# Reading a minibinder's interface with a YbjN domain protein

The target, a YbjN domain-containing protein from Phnomibacter: MKYIFYILLLLLPASMQAQTKTETAKPGKLSSLIGKTGYEFTKTDGDIYVTKVEGKHNKEIYLIATESEGMVVLFSIVQEKAGATISVQQMKQLMKLALDLDRIKVGLDDEDETLMVRVDFSSRTLDAQELTEGLDQIGVAADEAYAIIQKK

The starting binder, 72 residues long: RRRRLRKFLRALRRALRIFLRKIRKEKDDNDDDDDDDRREAKRLARFRRALGRIYRRAENGDDDFDDFDFFD

Backbone model:
């Protein structure tokens, strides 16, 4: 019984042992959790995952999930170069939104003032429920930020 | 470490911006037939490859992404 299990375990990766280093390395935390979230992600060649969701105002919201340097980061771009066009009133609304969100950061990037939303987790403590909540919250935050900057 | 993470995430953000810009431009120019699904799959595949290039460069300890052509 136990030996049959060990034999099957050893035979399973026989043809793949030479082609994958990741089988001998433990999977990253994100890769072990992402399939439990209910989102349909497209995986890249690394620990970067992409999905598209539909919000109430923005019908095409792309969410990025990645893991690097002991952090899991979720982010989305709301509008490229939005800092050039947002008004003081819209900025105030975005700041109020950021304070109301449970864990999501809202901001302009330092390169070209693209408006984005982001959340970071420690890889060590993250679980599937928290990751799912973070993805839900990023999607909502991206859509709400979009709605704010569409209102002139 | 934090600097390396910051540069990595900036590269991912740049790749996503380029991807979104291409989607918007191609929707403005296209007709609305079955080719939309095939074009979307092709754009997504290019995006996935660009992200993979960024990941591999970061995995090798590199933190310079400024002159890196992610999309070929």
């Amino acid at each position: 019984m136990k030996y049959i299990f060990y034999i099957l375990l050893l035979l399973l990766p026989a043809s793949m042992q030479a082609q994958t280093k990741t089988e001998t390395a433990k999977p990253g935390k994100l890769s072990s959790l992402i399939g439990k979230t209910g989102y349909e992600f497209t995986k890249t060649d690394g620990d970067i995952y992409v999905t598209k969701v539909e919000g109430k105002h923005n019908k095409e919201i792309y969410l990025i999930a990645t893991e690097s340097e002991g952090m899991v980061v979720l982010f989305s771009i709301v509008q490229e170069k939005a800092g050039a066009t947002i008004s003081v009133q819209q900025m105030k609304q975005l700041m109020k939104l950021a304070l109301d969100l449970d864990r999501i950061k809202v901001g302009l990037d330092d390169e070209d003032e693209t408006l984005m939303v982001r959340v970071d987790f420690s890889s060590r403590t993250l679980d599937a429920q928290e990751l799912t909540e973070g993805l839900d919250q990023i999607g909502v935050a991206a859509d709400e930020a979009y709605a704010i900057i569409q209102k002139k | 470490r934090r600097r390396r993470l910051r540069k990595f995430l900036r590269a991912l953000r740049r790749a996503l911006r380029i991807f979104l810009r291409k989607i918007r431009k191609e929707k403005d120019d296209n007709d609305d037939d079955d080719d939309d699904d095939r074009r979307e799959a092709k754009r997504l595949a290019r995006f996935r490859r660009a992200l993979g290039r960024i990941y591999r460069r970061a995995e090798n300890g590199d933190d310079d992404f400024d002159d890196f052509d992610f999309f070929d």

Two binder helices lie across the target's strands, covering a hydrophobic patch that includes I48, V50, I64, F75 and I77. The surrounding loops carry acidic residues, among them D45, E69, E80 and D110 to D112. All structures and binding outcomes here are computer predictions, not measurements.

Each variant is compared with the working design, the best so far. Changed positions always belong to the binder.

## R17->Y

R17 forms salt bridges with the target's D109, E111 and D112. Can tyrosine take its place?

Result: Predicted binding is weaker. Y17 hydrogen-bonds to the target's E80, but the bridges are gone. This acidic cluster probably needs a positive partner.

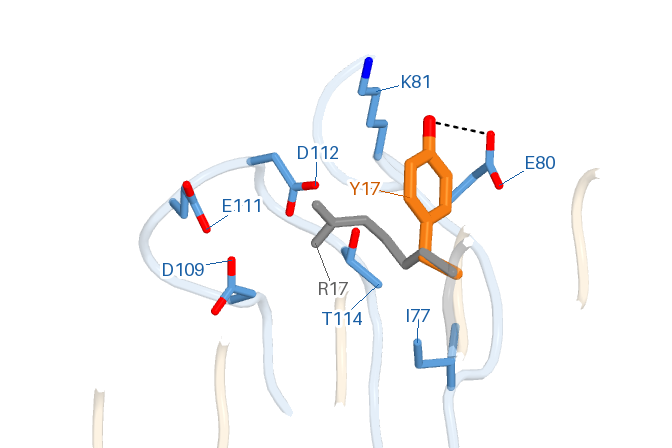
R17->Y near the target's E80, D109, E111 and D112, with the old side chain gray, the new one orange and target residues blue. These views use one predicted model apiece and draw its polar contacts as dashes; the description keeps to bonds found in a majority of the models.

## R24->D/R48->V/L51->T

R24 pairs with the target's E80, R48 lies along T42 to T44, and L51 touches T44 and I48. What do shorter side chains do?

Result: The calculation disfavors them. D24 loses the salt bridge and V48 keeps only T44, while T51 retains leucine's partners. Any of the three could contribute.

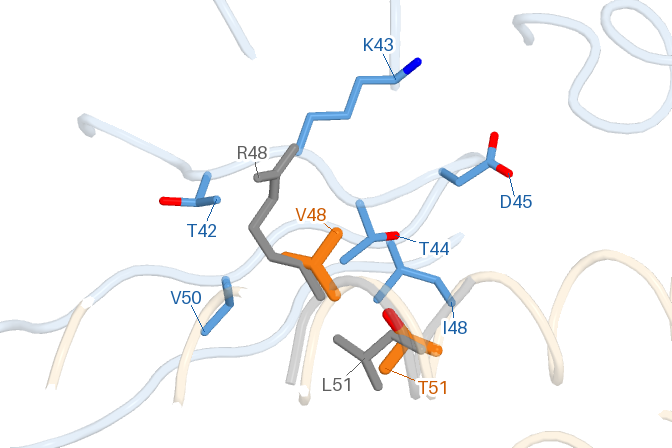
R48->V and L51->T beside the target's T42, K43, T44 and I48.

## L5->Y/R48->N/L51->F

L5 rests against the target's S68, E69 and M71, while R48 and L51 flank T44. How do two rings and an amide fare?

Result: Binding is predicted to weaken. Y5 adds a hydrogen bond to the target's D120, but N48 holds only T44, and the binder's F8, I23 and F47 each lose a contact. The rings may disturb the fit.

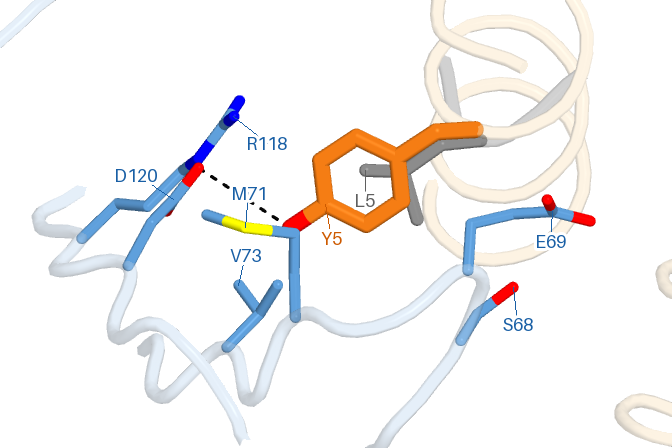
L5->Y with the target's S68, E69, M71 and D120.

## R1->I

R1 only grazes the target's E69. Does a hydrophobic first residue matter?

Result: Predicted binding is essentially unchanged. I1 settles against E69, but this end of the chain seems to contribute little.

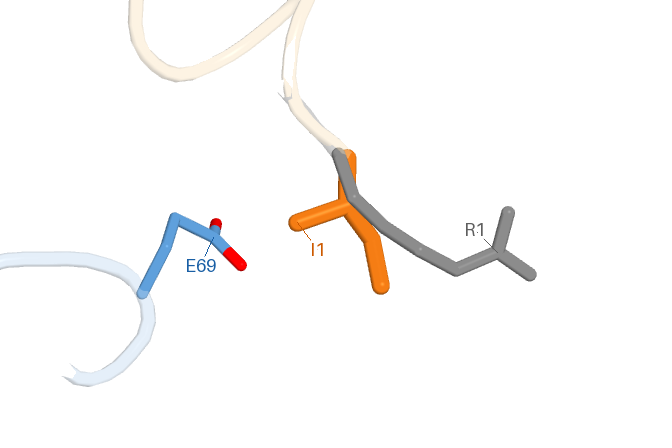
R1->I next to the target's E69.

## F8->Y

F8 sits against the target's I48 and S68. What does adding a hydroxyl do?

Result: Predicted binding is stronger, and Y8 enters the working design. The ring stays on S68 and trades I48 for the target's T66, to which it hydrogen-bonds. Tyrosine likely suits a spot where the hydrophobic patch meets polar side chains.

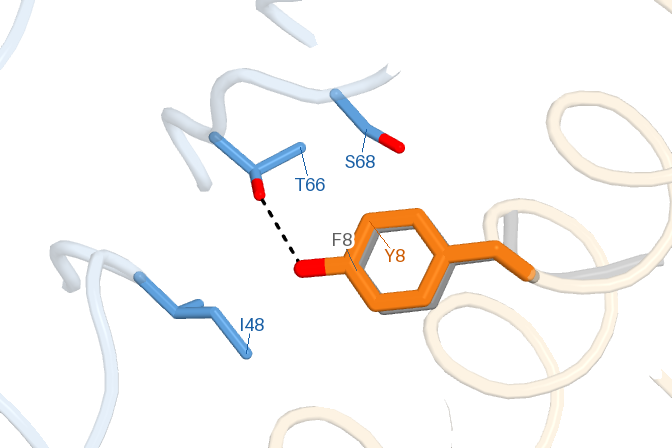
F8->Y among the target's I48, T66 and S68.

## Y55->K

Y55 covers the target's G46, D47 and I48. Is lysine an option beside this acidic loop?

Result: The calculation strongly disfavors it. K55 touches G46 and hydrogen-bonds to the backbone of E67, but leaves D47 and I48. The binder's R13, L20 and F47 also lose contacts. A broad ring seems more useful here than a charge.

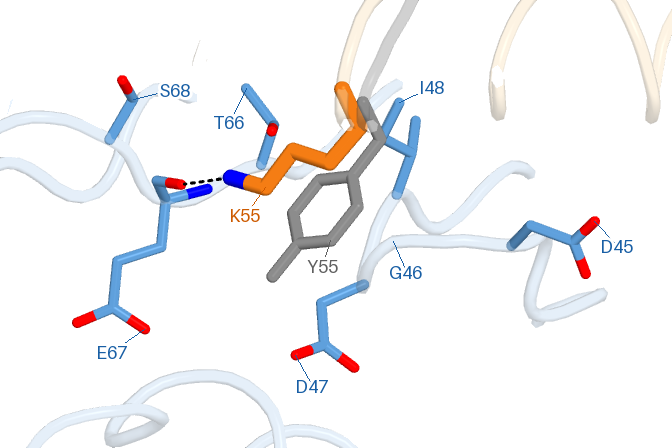
Y55->K near the target's G46, D47, I48 and E67.

## R1->S/R10->K/Y55->W

R1 skims the target's E69, R10 bridges to D110, and Y55 lies over G46 to I48. What happens with serine, lysine and a larger ring?

Result: The prediction is about level. The S1 backbone hydrogen-bonds to E69, K10 keeps the D110 bridge, and W55 covers G46 and I48. Preserving the charge at 10 and the ring at 55 may be enough.

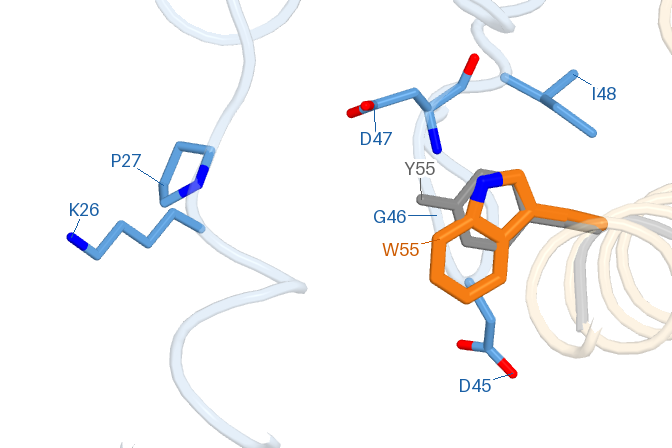
Y55->W beside the target's G46, D47 and I48.

## F19->L/L44->H/F47->Q

F19 meets the target's Y62, L44 brushes T42, and F47 sits on V50 and I64. Can the interface do without these two phenylalanines and the leucine?

Result: Predicted binding is far weaker, and the binder has no reliable modelled placement. Polar glutamine over the hydrophobic patch is a plausible cause, though it is not tested alone.

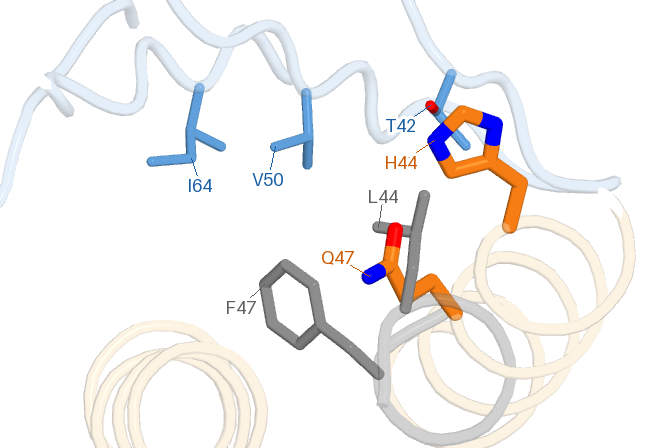
F47->Q and L44->H with the target's T42, V50 and I64.

## R43->L/R48->A/G52->S

R43 has no lasting target contact, R48 touches T42 and T44 and hydrogen-bonds to the K43 backbone, and G52 barely reaches T44 and D45. What does this reshaping of the second helix bring?

Result: The calculation favors it, and all three changes join the working design. S52 lies against the target's D45 and hydrogen-bonds to its backbone, A48 makes only glancing contact, and L43 makes no steady one. The new bond may help, as may replacing a helical glycine, but no single change can claim the gain.

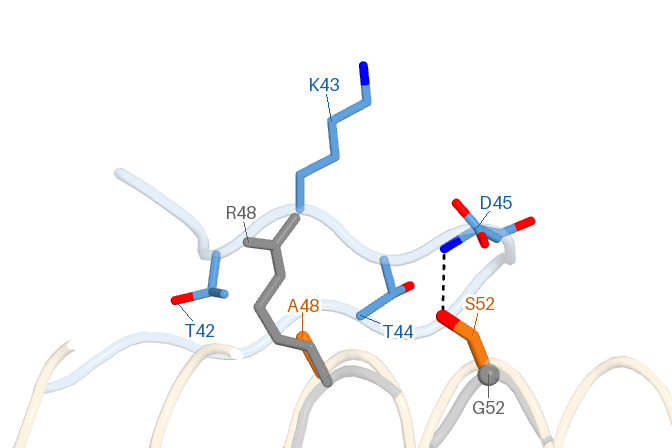
R48->A and G52->S along the target's T42, K43, T44 and D45.

## L12->Q

L12 nestles among the target's I48, T66 and F75. Is there room for a polar group?

Result: Predicted binding holds about steady. Q12 keeps all three partners and hydrogen-bonds to T66, while the binder's Y8 loses its own bond there. One bond apparently replaces the other, and L12 stays.

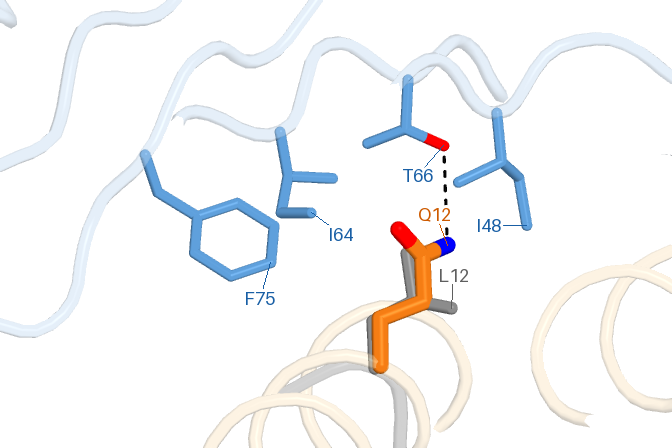
L12->Q among the target's I48, T66 and F75.

## R1->Q/A48->L/S52->G

R1 now has no steady partner, A48 skims the target's T42 to T44, and S52 bonds to the D45 backbone. What follows from glutamine, leucine and a return to glycine?

Result: The calculation shows no clear preference. Q1 remains free, L48 reaches the target's T42, T44 and V50, and G52 gives up the hydrogen bond. The added packing may offset that loss, or the bond may matter little.

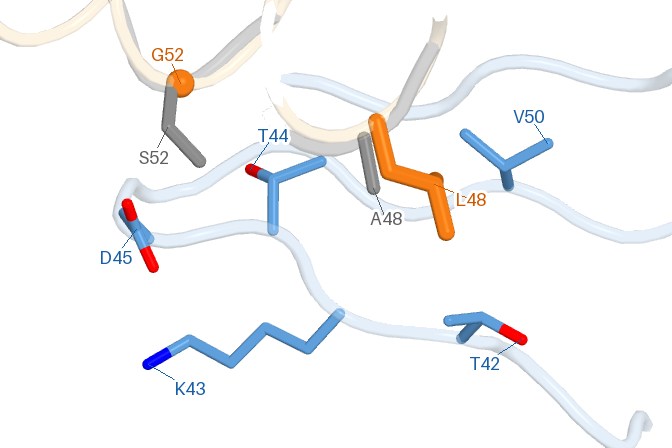
A48->L and S52->G near the target's T42, T44, D45 and V50.

## R4->E/Y8->F/A48->Q

R4 is just within reach of the target's E69, Y8 bonds to T66, and A48 lightly touches the T42 loop. How does this trio of changes fare?

Result: Binding is predicted to be much weaker. E4 puts a negative charge near E69, F8 cannot bond to T66, and Q48 touches only T42. Losing the hydroxyl undoes an earlier gain, and repulsion may add to the cost.

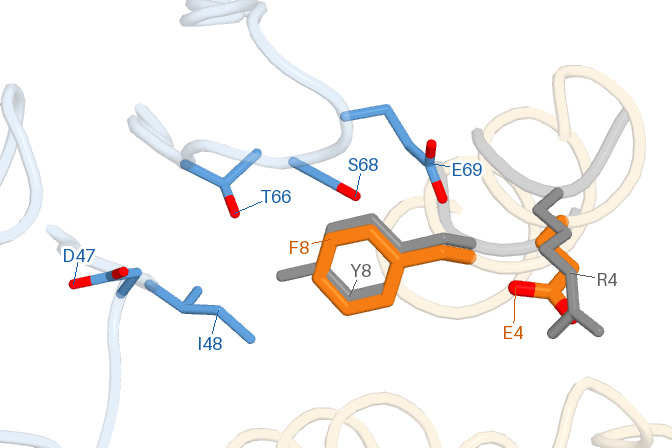
Y8->F and R4->E with the target's I48, T66, S68 and E69.

## R14->H/L44->T/L51->F

R14 forms a salt bridge with the target's E111, L44 leans on T42, and L51 contacts T44 and I48. What do histidine, threonine and phenylalanine offer?

Result: This variant is heavily disfavored by the calculation. H14 loses E111, and T44 of the binder hardly meets T42. F51 extends to the target's V50 and I64, while the binder's F47 loses I64, as in the earlier F51 variant. Crowding and the missing bridge are both suspects.

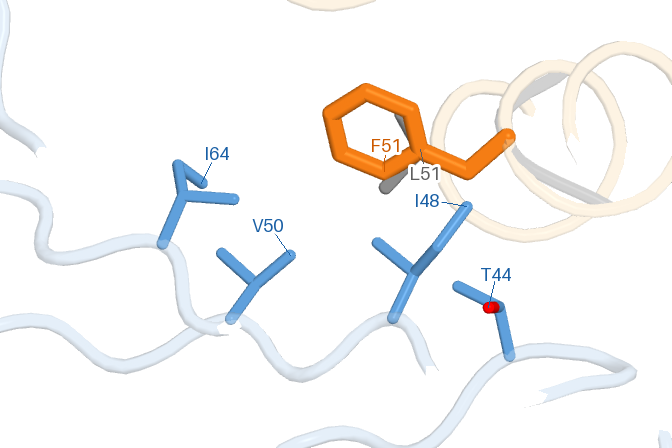
L51->F near the target's T44, I48, V50 and I64, with the old binder laid onto the new pose.

## L16->V/L20->G/F47->V

L16 contacts the target's I64, F75 and I77, L20 contacts Y62 and I77, and F47 covers V50 and I64. Can smaller residues serve?

Result: Predicted binding falls sharply, with no trustworthy pose. Shrinking all three probably hollows out the hydrophobic core, and glycine may also loosen the first helix.

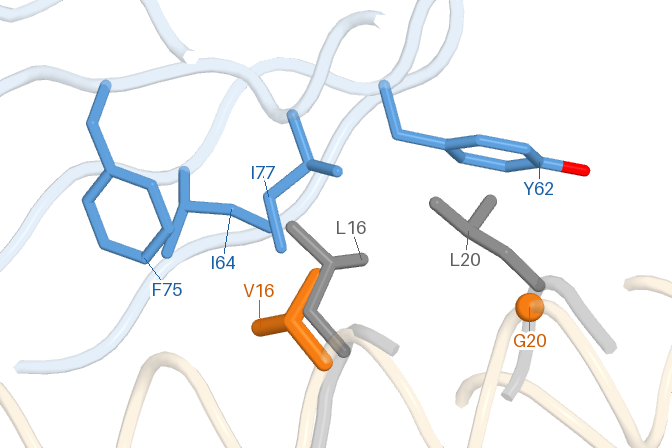
L16->V and L20->G with the target's Y62, I64, F75 and I77.

## D35->E

D35 makes no regular contact with the target. Does a longer acid register?

Result: Predicted binding hardly moves. E35 finds no partner either, as expected for a conservative change away from the interface.

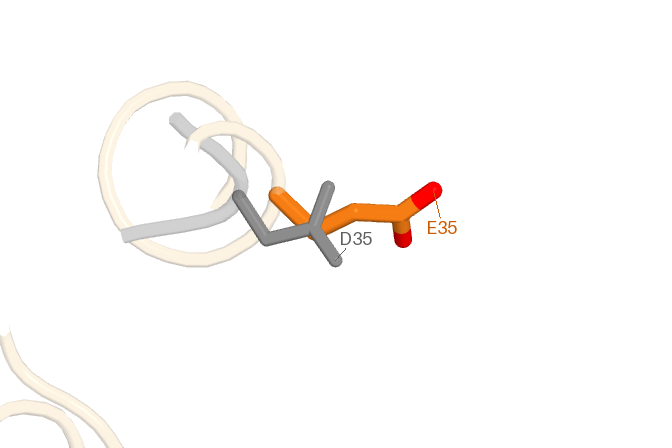
D35->E, with no target residue close enough to be drawn.

## Y8->R

Y8 touches the target's I48, T66 and S68 and hydrogen-bonds to T66. Can arginine, also a hydrogen-bond donor, do the job?

Result: The calculation goes strongly against it and cannot place the binder with confidence. Since both phenylalanine and tyrosine give a defined pose, the site likely wants an aromatic ring.

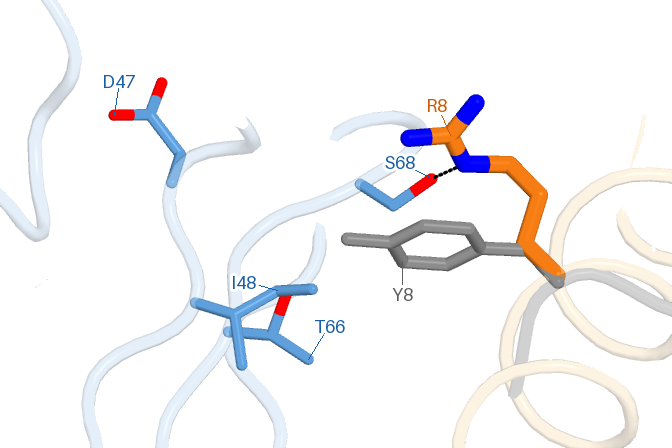
Y8->R near the target's D47, I48, T66 and S68.

## R56->K

R56 forms a salt bridge with the target's D45. Is lysine equivalent?

Result: Predicted binding is about the same. K56 loses the bridge, while the binder's Y55 gains a hydrogen bond to the target's D47. The bridge looks dispensable, though R56 stays.

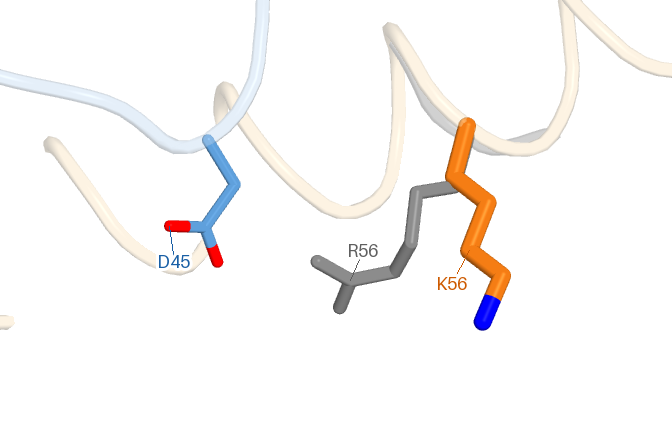
R56->K beside the target's D45.

## What this target wants

The best design carries F8->Y/R43->L/R48->A/G52->S. Its modelled interface is confident, and its predicted binding is far stronger than that of the start.

Its sequence: RRRRLRKYLRALRRALRIFLRKIRKEKDDNDDDDDDDRREAKLLARFARALSRIYRRAENGDDDFDDFDFFD

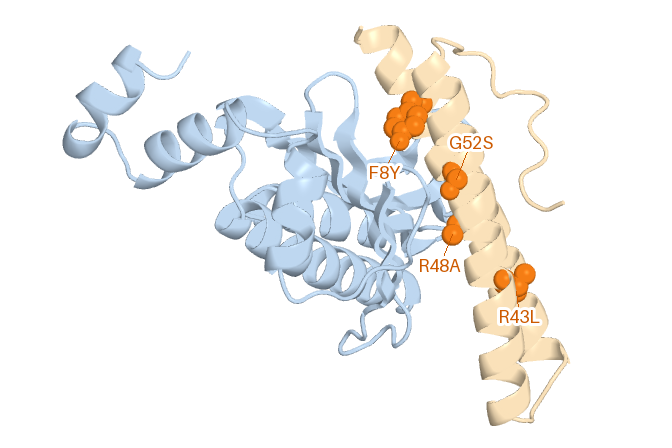
The final complex, target pale blue and binder pale orange, with side chains that differ from the start as orange spheres.

The predictions favor a substantial hydrophobic core, with binder residues L16, F19, L20 and F47 over the target's V50, Y62, I64, F75 and I77, although these were only changed in groups. At its edge they favor aromatics: tyrosine at 8, able to bond to the target's T66, and tyrosine or tryptophan at 55.

Facing the target's acidic D109 to D112, they favor positive side chains, most clearly arginine at 17 and probably at 10, 13 and 14 too. Along the target's T42 to D45, alanine at 48 with serine at 52 does about as well as leucine with glycine. Binder positions 1, 12, 35 and 56 tolerate the changes tried.

The calculation argues against replacing the rings at 8 or 55 with flexible positive side chains, removing the charge at 17, and shrinking the core or making it more polar around 47. With less certainty, it also warns against phenylalanine at 51 and acids facing the target's E69 or E80.